The target is a Bet v I/Major latex protein domain-containing protein from Cuscuta.

Target sequence: MRSSSPMAAGQEEVPEWIGKATAKLQGPKPHQVWSVLVEDFCNIHRWLPAVDDCWQVAGVKGEVGAVRCVATGGGKKLCNETLISVDHGARCLSYRALENNVGIHRYVSTMKVLPAAEGGGGDDEAPGCRIEWSYEADPLDGMSRERFDGLIRNHLDGMVENLEKTFPLNS

Starting minibinder: MEEERRERRERLREDIERARERIEFLKEMLEEREEAERESDGGGDGDEELREANEEFMMFLRMQLSSSREELREEIEALRAALRQ

Predicted complex (target, then binder):
């Protein structure tokens, strides 16, 4: 007897890939990191060393509906992404993938800036914070879940390095 | 004041070079897809969906190229204005 039960497939009933990477920063203040994520949404290559280029395609910078194009792979891999939510009070934004040649079918990412210590109210003028970068995606063509998680963490590590250089502790 | 203006001019020059490189990559990608489309046997009579997807992506590339050319023009004018100060 062959089983033909359609087990959950990634595209129909099983949630897509879900992942999260977190990093601590020592020098940058929460509002500095938040300003970077919002104000440089369409210039994120300045902060993500593995991104070759990024430019505004549509919308108003820093507002929901802004569209950026992100270029990787030596400038040959392109993905449009649109800002779908911005919560300045929670320091949380989300964006969704649109047209691309990188194998993305559905992809939503959320970035949060958090206090350095859990539960700590934190002085917003004190150095230190955390970045949480999470995603939900359908499997990408030609990509394993584990490799994709590694790429996200690698991006975040590079951003942390650049942020620490720009906002060093004791500056 | 002079240091801030110098930094702004340098940033503009960097952005201009980046936009020029981007425009060249976009042109190459568009040309490669246009050439590949000419070399196919019309994509066969049975795969109109693949042909339409390729045309949509070429339109996407043309939109990016147009946007990047506008950005380049604006940045060059900004640099000219900054140099007149």
């Amino acid at each position: 007897m062959r089983s033909s039960s359609p087990m959950a497939a990634g595209q129909e009933e099983v949630p897509e890939w879900i992942g999260k990477a977190t990093a601590k920063l020592q020098g940058p203040k929460p509002h500095q990191v938040w300003s970077v994520l919002v104000e440089d949404f369409c210039n994120i290559h300045r902060w993500l060393p593995a991104v070759d280029d990024c430019w505004q395609v549509a919308g108003v910078k820093g507002e929901v509906g802004a569209v950026r194009c992100v270029a990787t792979g030596g400038g040959k891999k392109l993905c449009n992404e649109t800002l779908i939510s911005v919560d300045h009070g929670a320091r949380c934004l989300s964006y969704r993938a649109l047209e691309n040649n990188v194998g993305i079918h559905r992809y939503v990412s959320t970035m949060k800036v958090l206090p350095a210590a859990e539960g700590g109210g934190g002085d917003d003028e004190a150095p230190g914070c955390r970045i949480e970068w999470s995603y939900e995606a359908d499997p990408l063509d030609g990509m394993s879940r584990e490799r994709f998680d590694g790429l996200i963490r690698n991006h975040l590590d590079g951003m942390v390095e650049n942020l620490e250089k720009t906002f060093p502790l004791n500056s | 004041m002079e240091e801030e203006r110098r930094e702004r001019r340098e940033r503009l020059r960097e952005d201009i070079e980046r936009a020029r490189e981007r425009i060249e990559f976009l042109k190459e990608m568009l040309e490669e897809r246009e050439e590949a489309e000419r070399e196919s046997d019309g994509g066969g009579d049975g795969d109109e969906e693949l042909r339409e997807a390729n045309e949509e992506f070429m339109m996407f590339l043309r939109m990016q190229l147009s946007s990047s050319r506008e950005e380049l023009r604006e940045e060059i004018e900004a640099l000219r204005a900054a140099l007149r100060q």

All structures and binding outcomes described here were predicted computationally, and none was measured.

## Candidate 1: F57N

In the starting design, which served as the first reference, F57 on the binder's second helix lay against the target's loop residue N101. With F57N included, the binder was predicted to outbind the reference, and this candidate took its place.

N57 made no lasting contact, but the interface shifted around it. Binder F25 reached target G75, F60 reached N100, and S67 hydrogen-bonded to W55, while M29 left L78. Removing a bulky ring beside a polar loop may have let the helices settle better.

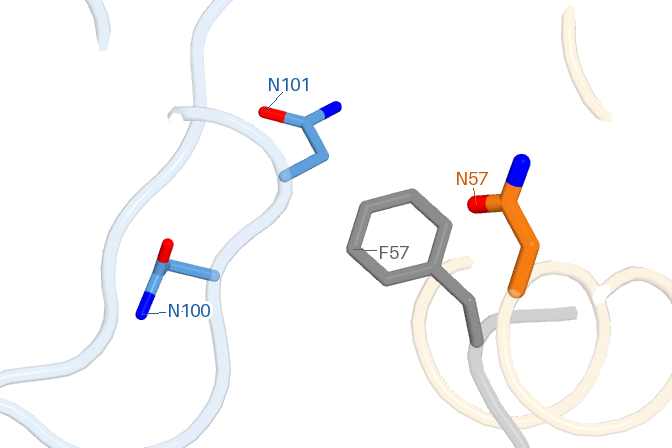
F57N near target N100 and N101, with the old side chain in gray, the new one in orange and target residues in blue. These views use one predicted model apiece and draw its polar contacts as dashes; the text goes by what most predictions agree on, which may be fewer bonds.

## Candidate 2: D15E+R22I+F25E

On the binder's first helix, D15 formed a salt bridge with target R46, R22 paired with D53 and leaned on W55, and F25 covered G75 and K76. Together, the substitutions amounted to a large downgrade in predicted binding, and the reference stayed.

The binder could not be placed reliably. Losing both a charge pair and an aromatic contact was a plausible cause, though no single substitution could be blamed.

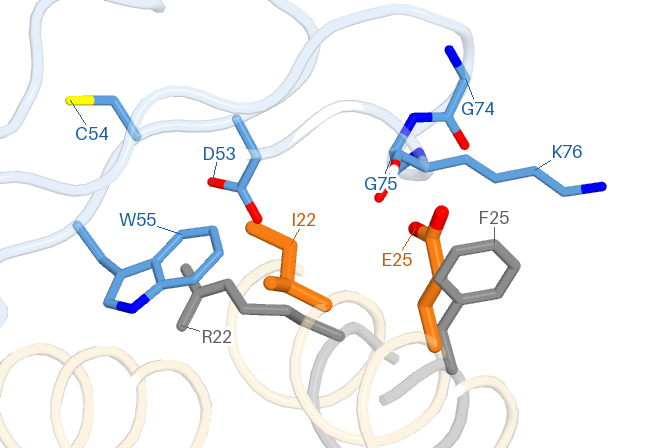
R22I and F25E overlaid on the earlier pose, near target D53, W55, G75 and K76.

## Candidate 3: E71Y

E71, on the binder's second helix, only grazed target W55 and Q56. E71Y came out ahead in the prediction and became the reference.

The tyrosine rested against W55. The gain could have come from that aromatic contact or from removing a negative charge at this edge of the interface.

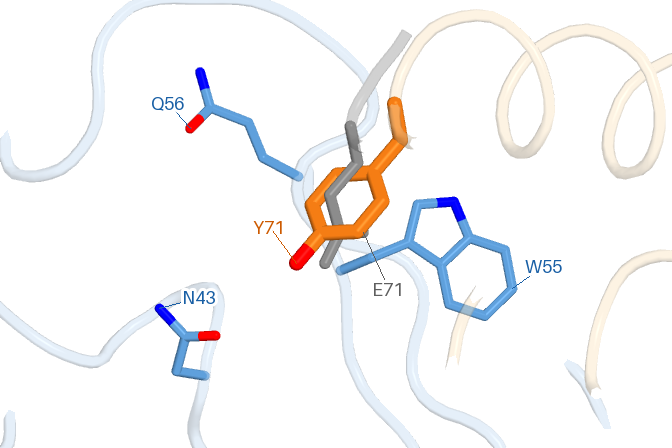
E71Y beside target W55 and Q56.

## Candidate 4: R11Q

R11, on the binder's first helix, sat close to the like-charged target R46. Predicted affinity following R11Q turned out much lower, so the substitution was set aside.

Q11 scarcely reached R46, and the salt bridge from binder D15 to R46 disappeared. Relieving charge repulsion would normally help, but in this background the lost bridge may have mattered more.

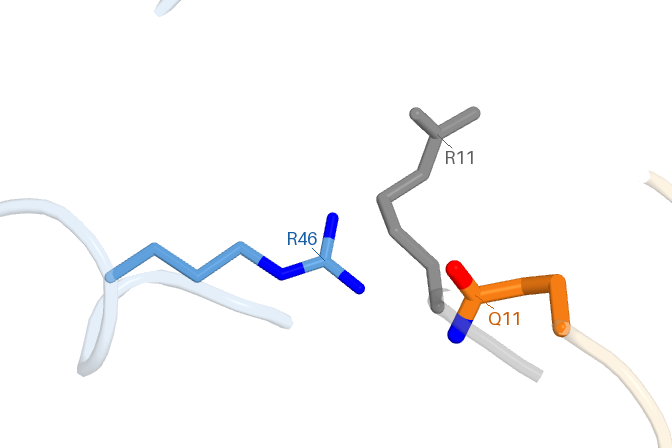
R11Q beside target R46.

## Candidate 5: Y71N

The binder's Y71 lay against target W55. Under Y71N, computed affinity was roughly retained, and the reference kept its tyrosine.

N71 had no persistent target contact. The ring therefore seemed dispensable, suggesting that the earlier gain at this position owed more to removing glutamate.

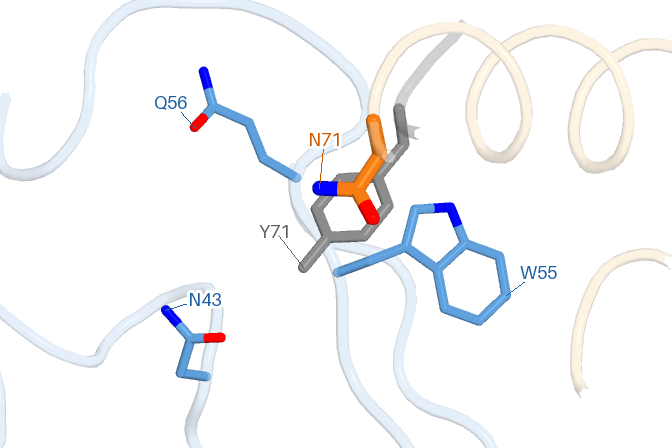
Y71N near target W55 and Q56.

## Candidate 6: E49I+Q64T+S67T

On the binder's second helix, E49 had no regular target contact, Q64 touched W55 and hydrogen-bonded to N80, and S67 hydrogen-bonded to W55. Modelled binding deteriorated sharply, and none of these substitutions was kept.

I49 stayed clear of the target, T64 held only the N80 bond, and T67 merely brushed V57. Binder D15 lost target R46, and F25 lost K76. New contacts from binder M29 to L78, E32 to K76 and N57 to N101 did not compensate. The weakened hold on W55 was a likely contributor, although the substitutions were not separated.

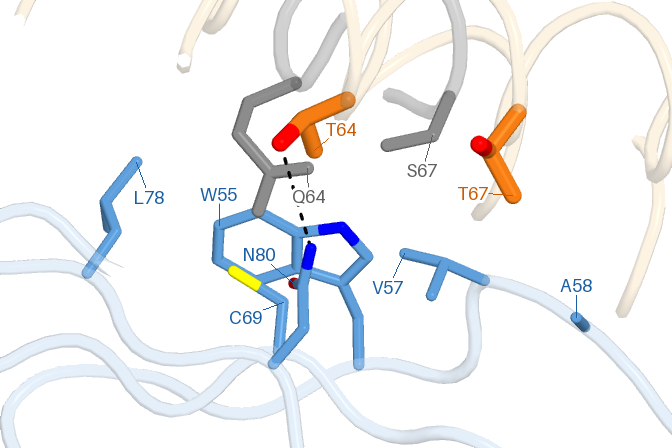
Q64T and S67T among target W55, V57, C69 and N80.

## Candidate 7: Q64N

Binder Q64 spanned the target's W55 and N80, both on strands. With Q64N in place, the binder was expected to underperform the reference, which remained unchanged.

N64 touched W55 and C69, and binder S68 gained a hydrogen bond to W55, but the bond to N80 was gone. Asparagine, one methylene shorter, probably could not reach both partners.

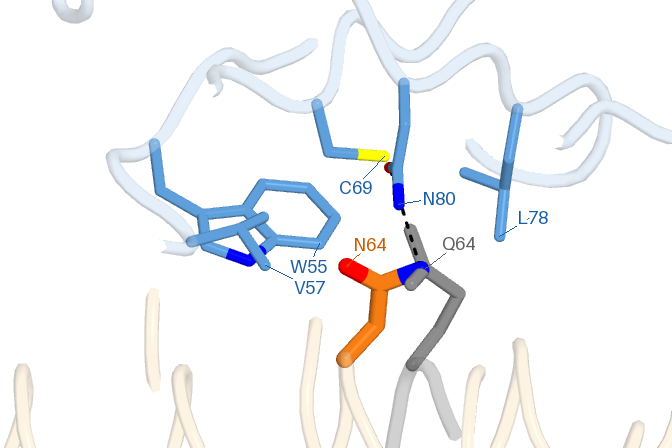
Q64N near target W55, C69 and N80.

## Candidate 8: R18K

R18, on the binder's first helix, lay against target H45 and D53, formed a salt bridge with D53, and hydrogen-bonded to H45 and the C54 backbone. R18K was a large predicted downgrade and was dropped.

Lysine preserved only the D53 salt bridge, and binder D15 again lost R46. Charge alone appeared insufficient here: arginine's flat guanidinium group can engage several partners in a way that lysine's amine cannot easily match.

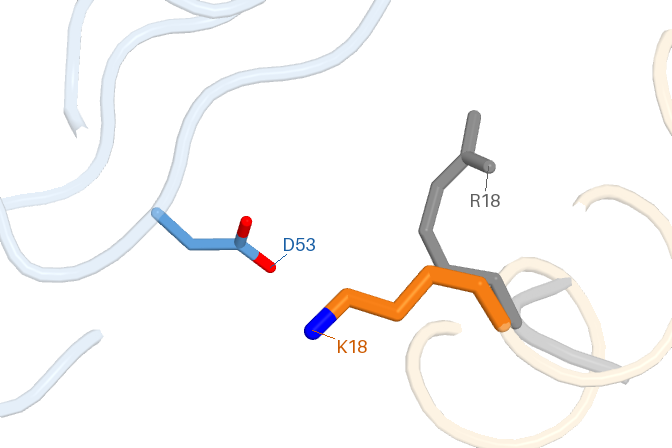
R18K beside target D53, with the old binder overlaid on the new pose.

## Candidate 9: S67A

The binder's S67 hydrogen-bonded to target W55. In the prediction, S67A came out far behind the reference and was not adopted.

No dependable binding pose emerged. Alanine lacks the hydroxyl, so this version of the interface may have relied on that bond.

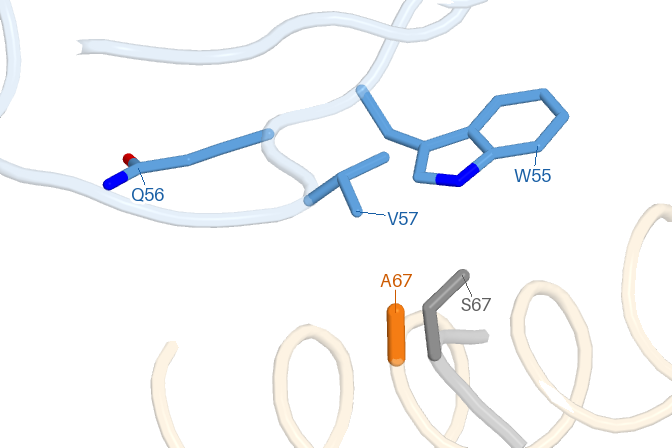
S67A near target W55, Q56 and V57.

## Candidate 10: Q64R

Binder Q64 rested on target W55 while bonding to N80. Computed affinity after Q64R was far lower, and glutamine stayed.

The binder's position was left uncertain. A longer, charged side chain probably fitted poorly here. With asparagine also faring worse, the site seemed to favor glutamine's length and neutral amide.

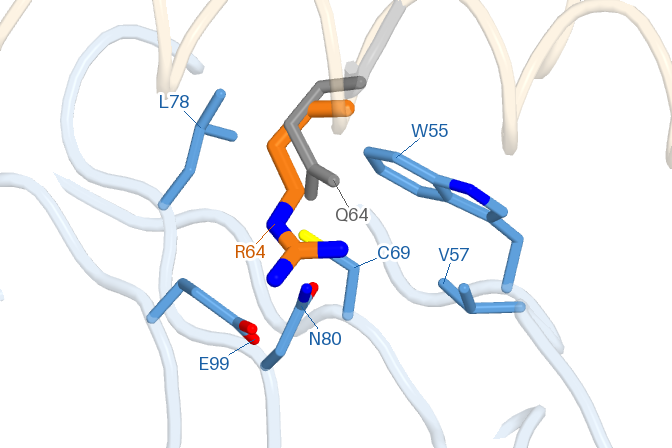
Q64R overlaid on the earlier pose, among target W55, C69, L78 and N80.

## Candidate 11: S67F

Binder S67 offered a small side chain and a hydrogen bond to target W55. S67F left predicted affinity greatly diminished, so the reference stood.

Again, no convincing pose was found. Phenylalanine removed the hydroxyl and probably crowded the target's strand around W55 and V57.

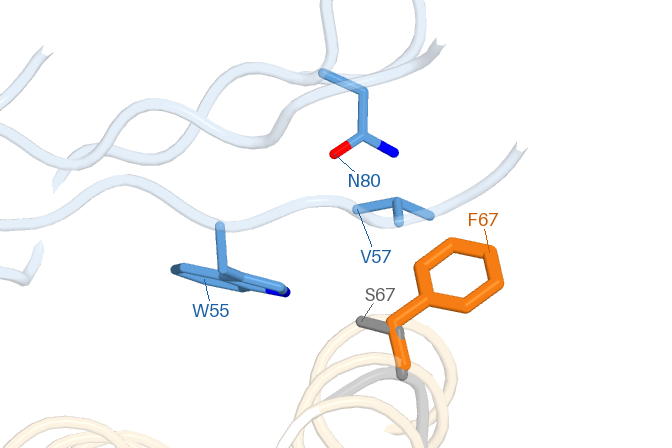
S67F overlaid on the earlier pose, near target W55, V57 and N80.

## Candidate 12: F60L

F60, on the binder's second helix, contacted target L78, E99, N100 and N101. Modelled binding improved with F60L, which became the reference.

Leucine kept the same partners. Binder N57 now hydrogen-bonded to target N101, and R11 came to rest against R46. The smaller hydrophobic side chain may have allowed a closer approach to the loop.

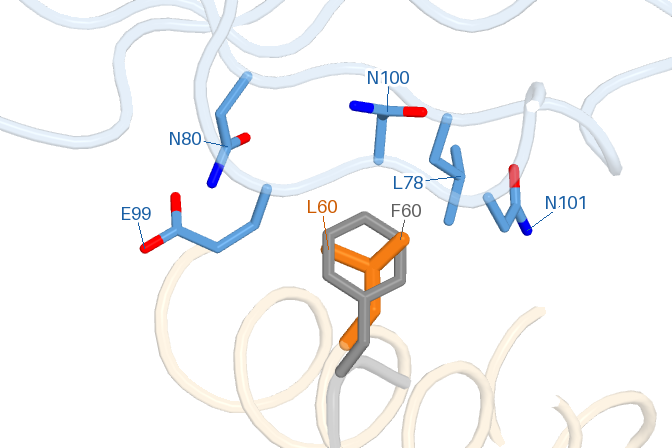
F60L among target L78, E99, N100 and N101.

## Candidate 13: N57D

Binder N57 hydrogen-bonded to target N101. Carrying N57D, the binder was predicted to fall far short of the reference, and asparagine was retained.

D57 hardly contacted N101, and binder Y71 came away from W55. Aspartate cannot donate a side-chain hydrogen bond, and its charge may have been unwelcome near a loop adjoining target E99.

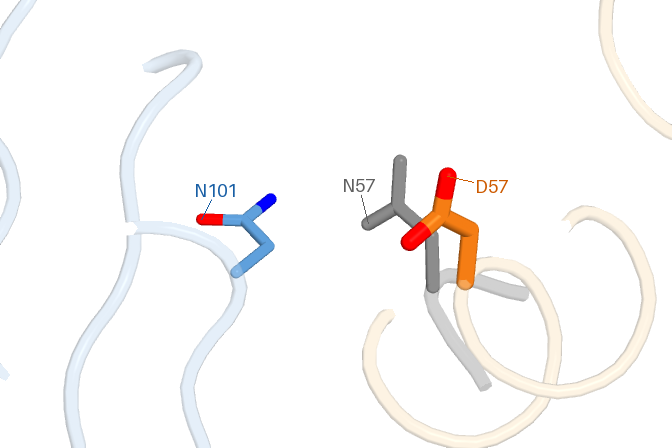
N57D beside target N101.

## Candidate 14: R11Q+S67A+Y71N

In the reference, binder R11 lay against target R46, S67 bonded to W55 and touched V57, and Y71 leaned on W55. The combination was an upgrade in predicted binding and became the reference.

Q11 stayed against R46, A67 sat on V57, and N71 hydrogen-bonded to the Q56 backbone. Binder Q64 gained a hydrogen bond to W55, while R18 lost its bond to the C54 backbone.

Singly, and before F60L, R11Q and S67A had each fared far worse and Y71N about the same. Here the D15 bridge to target R46 survived, and Q64 may have replaced the serine as W55's partner. Whether F60L or the combination itself allowed this remained unresolved.

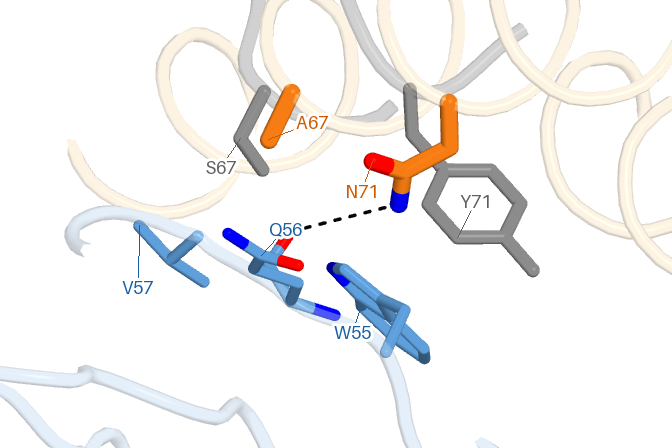
S67A and Y71N along target W55, Q56 and V57.

## Candidate 15: R22Q+L60V+N71D

Binder R22 paired with target D53 and touched W55, L60 contacted E99, N100 and N101, and N71 bonded to the Q56 backbone. The candidate came out far behind in the prediction and was discarded.

It yielded no trustworthy pose. The lost salt bridge, the shorter side chain at 60 and the return of an acid at 71 could each have contributed.

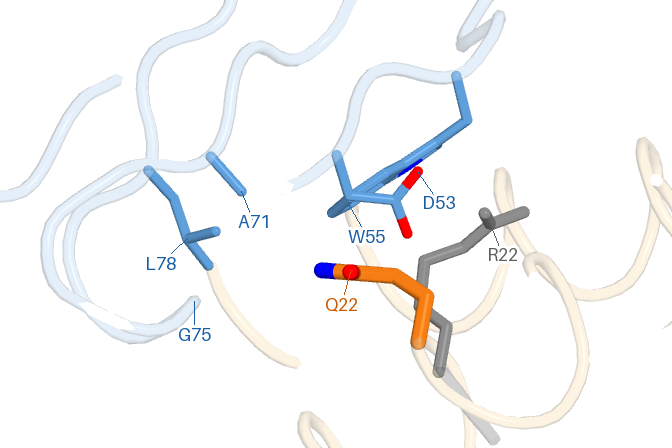
R22Q overlaid on the earlier pose, near target D53 and W55.

## The resulting design

Candidate 14 was the best overall, differing from the start by R11Q+F57N+F60L+S67A+E71N. Its interface was confidently modelled, and its predicted binding was far better than the starting design's.

Final sequence: MEEERRERREQLREDIERARERIEFLKEMLEEREEAERESDGGGDGDEELREANEENMMLLRMQLSASRENLREEIEALRAALRQ

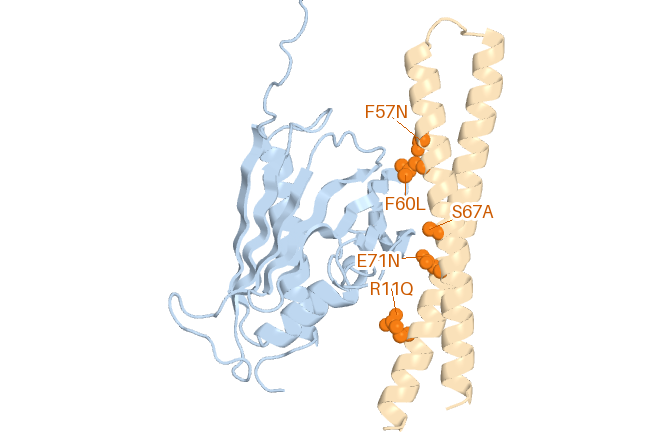
The final complex, with the target in pale blue, the binder in pale orange and side chains that differ from the start as orange spheres.

## What the predictions favored

On the binder's first helix, the predictions favored complementary charges: D15 against target R46, and R18 and R22 against D53. Lysine was a poor replacement at 18, where arginine also contacted H45 and, finally, the D52 backbone. Binder F25 and M29 supplied nonpolar contact around target G75 and K76. Positions 15, 22 and 25 were changed only in combinations, so their individual importance was less certain.

On the second helix, the predictions favored a neutral amide at 57 for target N101, leucine at 60 against E99 to N101, and glutamine at 64 linking W55 and N80. Binder M63 and a small residue at 67 covered target V57, and either tyrosine or asparagine served at 71.

The choices to avoid were acids at 57 and probably 71, a shorter or charged residue at 64, and bulk at 67. Glutamine at 11 and alanine at 67 were favored only together, alongside L60 and N71, so their effects appeared to depend on the rest of the binder.